# Fitting a helical minibinder to an aspartic protease

How do you grip a surface that is greasy and charged at the same time? Our target, a retropepsin-like aspartic protease from Catalimonadaceae, offers a site built largely of loops, where methionines and isoleucines lie among acidic and basic side chains. A binder has to cover the hydrocarbon while leaving each charge either a partner or access to water.

Here is the target: MKRFFALMLLSALCSAQMTFAQVSPIKIKKLNSKPIVEAKLNGKKAYFLLDTGSDITVLHDENAKHFDFKIKRMVSPQRVAGIHGNVNNMNRAYGLKLELGDLPIKIPFFTYDLSSVIQAIHSSTLLRISGIIGSDVMIKYGFIIDYKEELVHMESPTMATVAQADVDQTNYR

And here is our starting minibinder, 77 residues long: SPTEEEIRKEADESEIELEHYYNFFMRFGQYEIAADTARLLQRVRNNRLPSAGERQFIRDQMEKLFNLMVAVLAARQ

Structure prediction before any mutation:
């Protein structure tokens, strides 16, 4: 339902505006070698590390109860490629709504054991992150990280994608 | 039995997930897997009210792609 309404909203917004969607930038909460931003995860305050070195966005696996999301355990015939490491504990999560400011972030959610990273960041910042936002989100939502002004600018990909898709599709339909 | 609305919602969610896998495999140079993913993505885009069997087939394929993504990530550590 919410995705269906989001698609309908896209059509209406594309009809009403010729410019980029207005997405208010968010403030960098803490700049600890990498930016930390405040988000909402299922309506609750959460902190996320922005890490351009991470190709995927992940949530800390022990947060499922606190944020009221479900982890789907995959009984894989071994995640056999790895020798050892946190990747063997990666799972799919569902029942999640992630928001940065007013921007809903629509991706598949994965969980990972982030205990070491959380402890290291907490030691230096007193903040506990709930996850890492990686390149998947940053590319999809056109992130611009302004270290000088300590702001993160974002674009709604649905409005930009709809406008580009409309031009491509309407050329001959 | 799911409603038509629930079936469309699942198709929307599958599309988002398959797009993510496609982009992931392209970034890591797994071009045969990315091509397979693109075909699945087009299959979901072209049938927004899939049968129960089709929905189960797509779920099974997404589980395989998840496991392949995990394998790629593990190989890079």
């Amino acid at each position: 339902m919410k995705r269906f309404f989001a698609l309908m909203l896209l059509s209406a917004l594309c009809s009403a505006q010729m410019t980029f969607a207005q997405v208010s930038p968010i403030k960098i909460k803490k700049l600890n070698s990498k930016p930390i931003v405040e988000a909402k995860l299922n309506g609750k305050k959460a902190y996320f590390l922005l890490d351009t070195g991470s190709d995927i966005t992940v949530l800390h696996d022990e947060n499922a109860k606190h944020f009221d999301f479900k982890i789907k355990r995959m009984v894989s015939p071994q995640r056999v490629a790895g020798i050892h490491g946190n990747v063997n504990n990666m799972n799919r999560a569902y029942g999640l709504k992630l928001e940065l400011g007013d921007l809903p972030i629509k991706i598949p959610f994965f969980t990972y054991d982030l205990s070491s990273v959380i402890q290291a960041i907490h030691s230096s910042t007193l903040l506990r992150i709930s996850g890492i936002i990686g390149s998947d989100v940053m590319i999809k939502y056109g992130f611009i990280i302004d270290y000088k002004e300590e702001l993160v600018h974002m674009e709604s990909p649905t409005m930009a994608t709809v406008a580009q898709a409309d031009v491509d599709q309407t050329n001959y339909r | 039995s799911p409603t038509e609305e629930e079936i469309r919602k699942e198709a929307d969610e599958s599309e988002i997930e398959l797009e993510h896998y496609y982009n992931f495999f392209m970034r890591f140079g797994q071009y045969e897997i990315a091509a397979d993913t693109a075909r699945l993505l087009q299959r979901v885009r072209n049938n927004r009210l899939p049968s129960a069997g089709e929905r189960q087939f797509i779920r099974d394929q997404m589980e395989k792609l998840f496991n392949l993504m995990v394998a790629v990530l593990a190989a890079r550590q």

All the structures, and every verdict on whether binding improves, weakens or holds, come from computation rather than measurement.

The binder meets the site with two helices. Helix 1 lies against target Lys106, Ile107, Pro108 and Phe110 and reaches toward Asp55 and Ile56, while helix 3 covers the region around target Met74 and Met90. We compare each mutant with the current lead, which at first is this starting design.

## Around target Met74 and Asp55

We begin on helix 3 with Glu63→Leu, and predicted affinity stays about the same. The glutamate rests against target Met74. Leucine keeps that contact and adds target Val75 and Val87, but the binder shifts, and although it picks up other contacts, its His20 and Met69 both leave target Phe110. Gains and losses may simply cancel, and we keep the starting design.

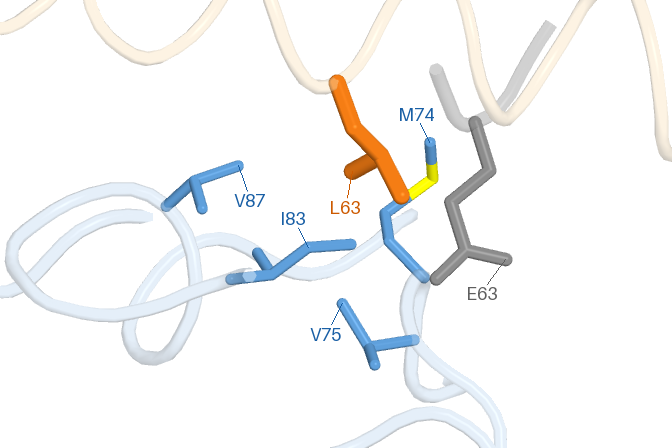
Glu63→Leu near target Met74, Val75, Ile83 and Val87, with the old binder laid onto the new pose, the old side chain gray, the new one orange and target residues blue. In every panel, a dashed line is a polar contact in that particular model; the text goes by what most predictions agree on, which may be fewer bonds.

On helix 1, Glu13→Asp leaves predicted affinity essentially unchanged. Neither side chain makes lasting contact with the target, so shortening the acid by one carbon presumably matters little. Glu13 stays.

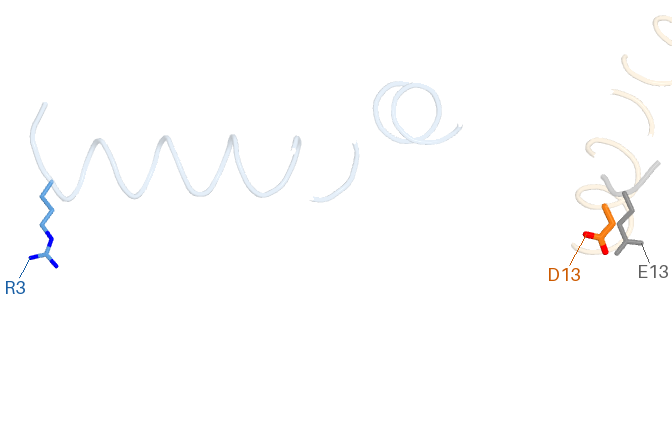
Glu13→Asp, shown with target Arg3.

Further along that helix, Phe28→His is expected to enhance affinity greatly. Both rings sit against target Asp55. Phenylalanine has little to offer a carboxylate, whereas histidine is polar and can carry a positive charge, which plausibly makes it a better neighbour. The contacts alone do not explain so large a gain: no new hydrogen bond appears, and binder His20 actually loses its bond to target Asp136. This mutant becomes the current lead.

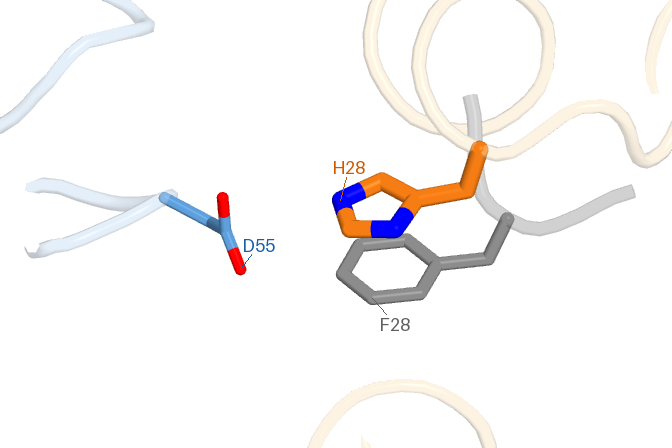
Phe28→His beside target Asp55.

## Facing target Asp136, Phe110 and the Met74 loop

With His20→Tyr, in the middle of helix 1, predicted affinity rises. The histidine touches target Ile56, Pro108, Phe110 and Asp136. Tyrosine trades Ile56 for Ile107, keeps the others and restores a hydrogen bond to Asp136. Its ring seems suited to the nonpolar residues, with the hydroxyl reaching out to the acid. Elsewhere, binder Arg27 meets target Asp136 and binder Met69 leaves target Ile56. We carry Tyr20 forward with His28.

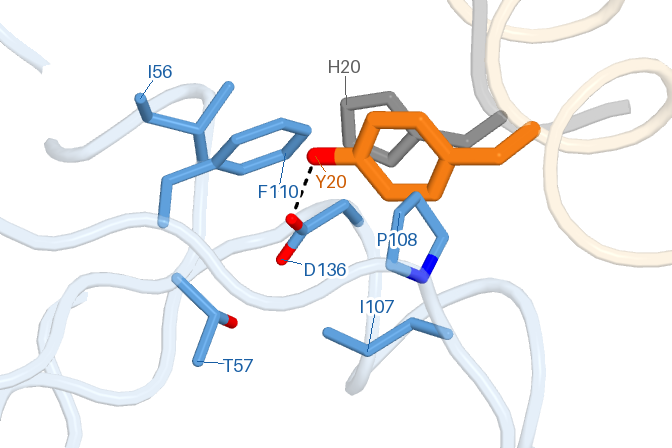
His20→Tyr among target Ile56, Thr57, Ile107, Pro108, Phe110 and Asp136.

Over on helix 3, Asn67→Phe is expected to enhance affinity. Asparagine only grazes target Val75 and Ser76. Phenylalanine settles against both and against Met74, as the binder repositions and its Phe66 gives up target Asn91. The likely benefit is that a broad hydrophobic ring covers a loop that the small amide leaves mostly open. Phe67 joins the current lead.

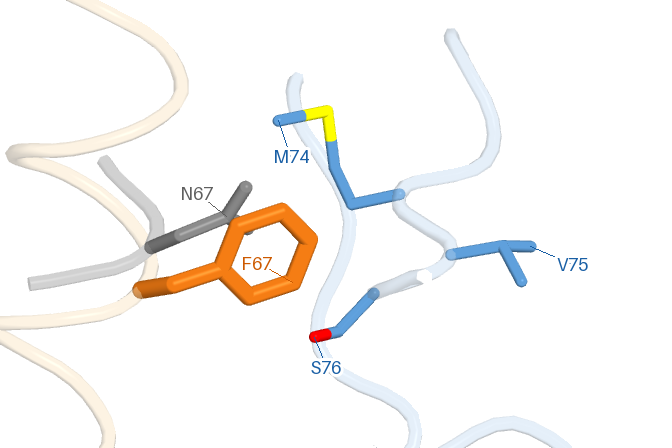
Asn67→Phe beside target Met74, Val75 and Ser76.

Now take Tyr21→Asn on helix 1: predicted affinity falls. In the current lead this tyrosine only brushes target Phe110, and asparagine makes no persistent contact. So little is lost that the contacts hardly account for the result. Because the binder also moves, the ring may help support the arrangement of the interface. We retain Tyr21.

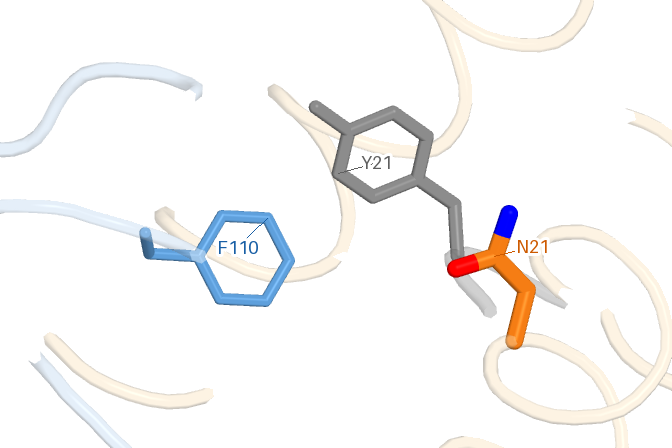
Tyr21→Asn, shown with target Phe110.

## The edge by target Arg92 and Lys106

Glu17→Met, a turn earlier on helix 1, is expected to reduce affinity sharply. Glutamate forms a salt bridge with target Arg92 and leans on Pro108. Methionine keeps the proline contact but has no charge to pair with the arginine. In the altered pose, binder Phe66 reaches target Arg92 and binder Leu73 reaches target Met90, yet this extra packing apparently cannot replace the ion pair. The substitution is dropped.

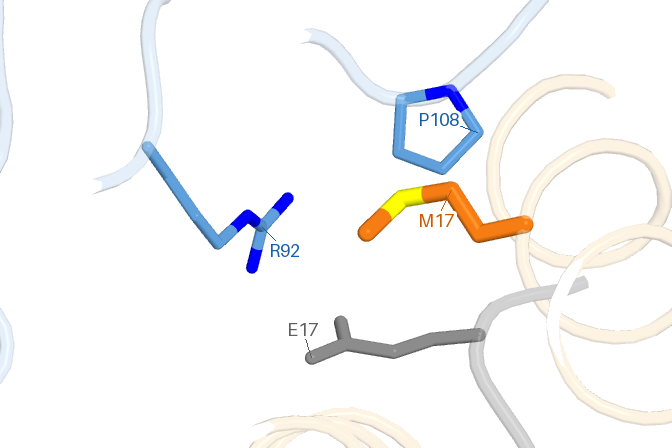
Glu17→Met with target Arg92 and Pro108.

Next door, Ile16→Trp makes predicted affinity fall steeply. Isoleucine lies against both target Lys106 and Ile107, whereas tryptophan touches only Lys106, and the binder is displaced. A larger hydrophobic group helps only if there is somewhere to put it, and the rigid indole probably fits this loop poorly. Ile16 stays.

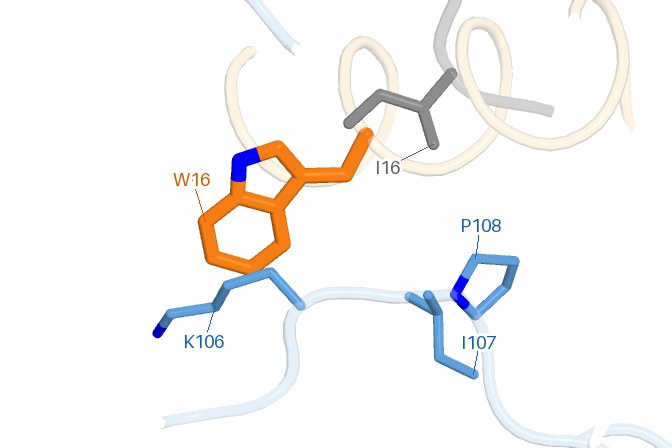
Ile16→Trp beside target Lys106, Ile107 and Pro108.

## Along helix 3

With Glu63→Lys, predicted affinity falls. Where glutamate sits against target Met74, lysine merely skims Met74 and Val75. The charge is reversed, but there is no salt bridge to the target here to break, so looser packing is the more direct clue. We keep the glutamate.

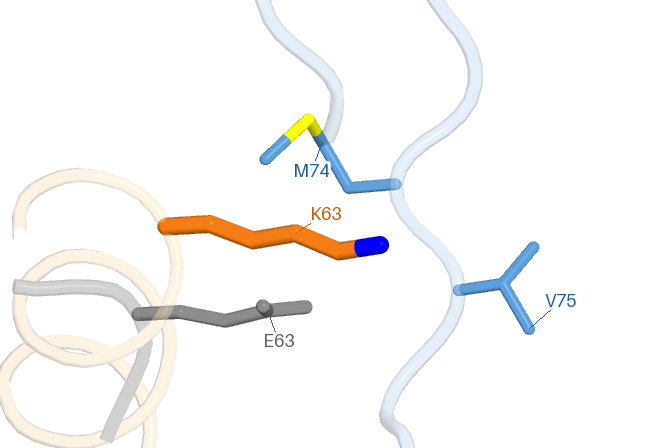
Glu63→Lys near target Met74 and Val75.

Glu63→Leu now returns in a binder carrying Tyr20, His28 and Phe67, and it is expected to reduce affinity substantially. The glutamate's contact with target Met74 gives way to glancing contacts with Met74, Val75 and Arg79. The binder shifts, and its Met69 and Leu73 find new partners, but binder Glu17 leaves target Pro108, and binder Tyr20 and Phe66 both come off target Phe110.

Remember that this same substitution is neutral in the starting design. One possibility is that Phe67 now occupies the part of the loop that leucine could otherwise use. Whatever the cause, a result in one background need not transfer to another. The current lead stands.

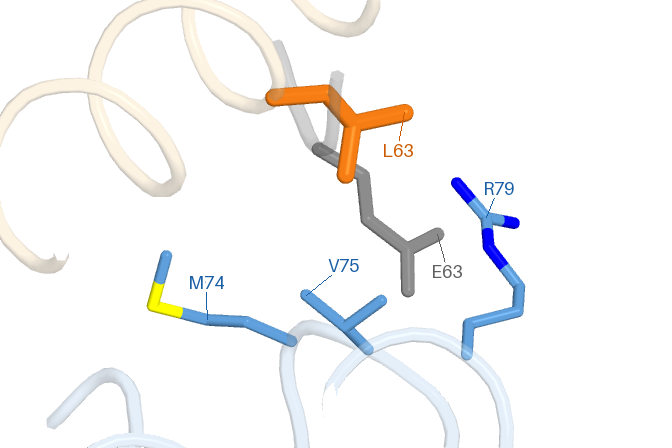
Glu63→Leu with target Met74, Val75 and Arg79.

Earlier in helix 3, Gln56→Arg has no appreciable effect on predicted affinity. Neither residue engages the target steadily, so the added charge seems to have nothing to act on. We stay with Gln56.

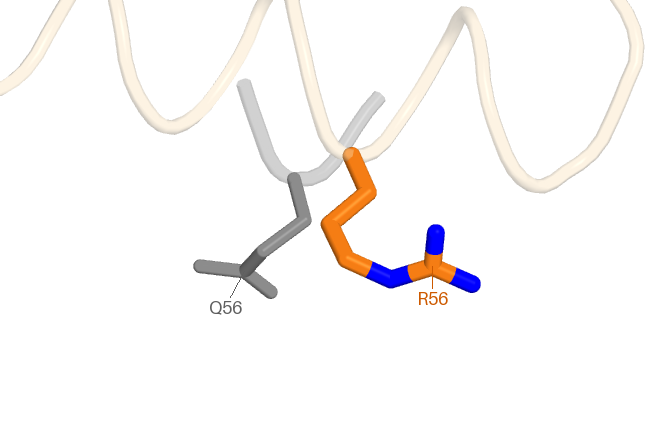
Gln56→Arg, with no target residue near enough to be drawn.

## Around target Met90, Arg92 and Phe110

For Phe66→Leu, in the middle of helix 3, predicted affinity falls a long way. Both side chains touch target Met74, Met90 and Phe110, so the direct partners do not explain it. Look at the neighbours, though. As the pose changes, binder Glu63 loses target Met74, binder Phe67 loses target Val75, and binder Leu73 loses target Asp55. The flat ring may hold the helix where these residues can all reach the surface. Phe66 is retained.

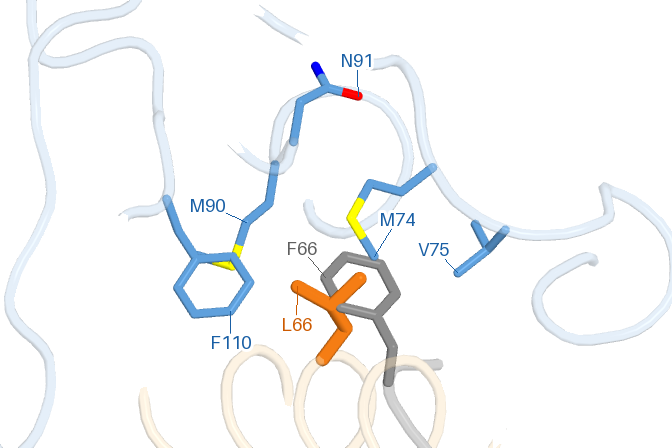
Phe66→Leu among target Met74, Val75, Met90, Asn91 and Phe110.

At the same position, Phe66→Val is expected to reduce affinity. Valine keeps target Met74 and Phe110 but misses Met90. Again the binder moves, separating its Ile16 from target Ile107, its Tyr20 from target Phe110 and its Glu63 from target Met74. Valine is smaller than leucine yet costs less, so volume alone cannot be the explanation. Both mutants suggest that the aromatic shape matters, and we keep it.

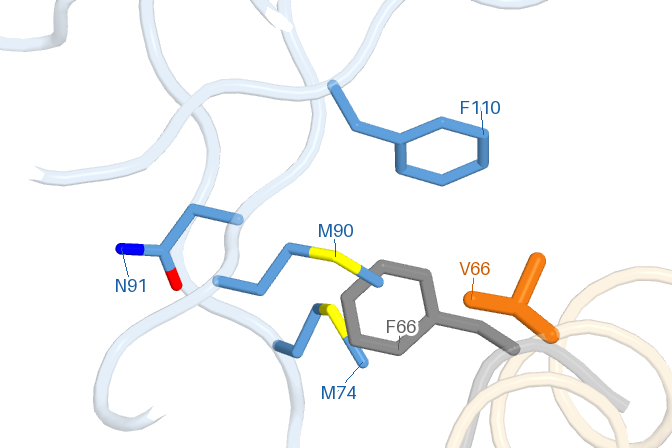
Phe66→Val with target Met74, Met90, Asn91 and Phe110.

One turn on, Met69→Gln brings a large fall in predicted affinity. Methionine rests on target Phe110, a favourable pairing of a sulfur-containing chain with an aromatic ring. Glutamine, similar in length but polar, contacts target Ile56 instead. The rearranged complex gains contacts, including a salt bridge from binder Arg27 to target Asp55, but binder Phe67 lets go of target Met74, Val75 and Ser76. Those losses probably outweigh the gains, and Met69 stays.

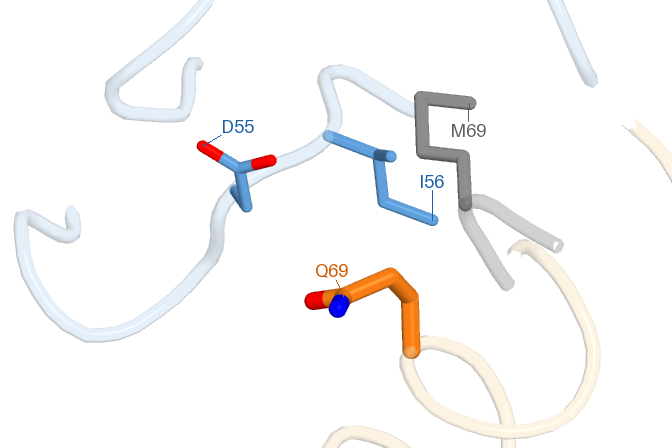
Met69→Gln near target Asp55 and Ile56, with the old binder laid onto the new pose.

Back on helix 1, Glu17→Asp is expected to leave affinity about where it is. The shorter acid preserves both the salt bridge to target Arg92 and the contact with Pro108, while binder Tyr21 settles onto target Phe110. Set beside the methionine mutant, this suggests that charge matters more than length here. With no clear advantage to aspartate, we keep Glu17.

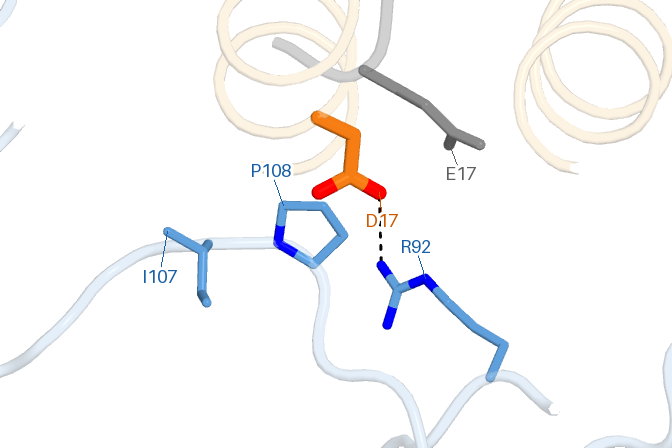
Glu17→Asp beside target Arg92, Ile107 and Pro108.

## The interface as a whole

The best design overall is His20→Tyr + Phe28→His + Asn67→Phe. Its predicted affinity is far above that of the starting design, and its interface is modelled with confidence.

Here is its sequence: SPTEEEIRKEADESEIELEYYYNFFMRHGQYEIAADTARLLQRVRNNRLPSAGERQFIRDQMEKLFFLMVAVLAARQ

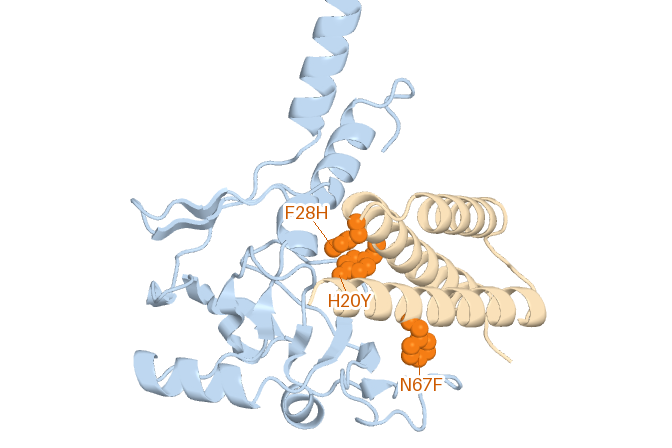
The final complex, with the target pale blue, the binder pale orange and the side chains that differ from the start as orange spheres.

So what does this target want from a binder? On helix 1, the predictions favor polar rings beside the target's acids: Tyr20 hydrogen bonding to target Asp136, and His28 against target Asp55. They also favor a compact hydrophobe at position 16 and an acid of either length at 17 to pair with target Arg92.

On helix 3, they favor Phe66 against target Met74, Met90 and Phe110, Phe67 over the target's Met74 loop, and Met69 on target Phe110, with glutamate kept at 63. Binder Phe24 and Leu73 cover target Ile56, and binder Arg76 forms a salt bridge with target Asp55, although no mutant tests these positions. Binder positions 13 and 56 tolerate the substitutions tried.

The predictions argue against removing the charge at 17, putting tryptophan at 16, replacing the rings at 21 and 66 with smaller groups, making 69 polar, or placing lysine or leucine at 63 in this design. Most of those substitutions also move the modelled binder, so judge each side chain both by what it touches and by what it lets its neighbours touch.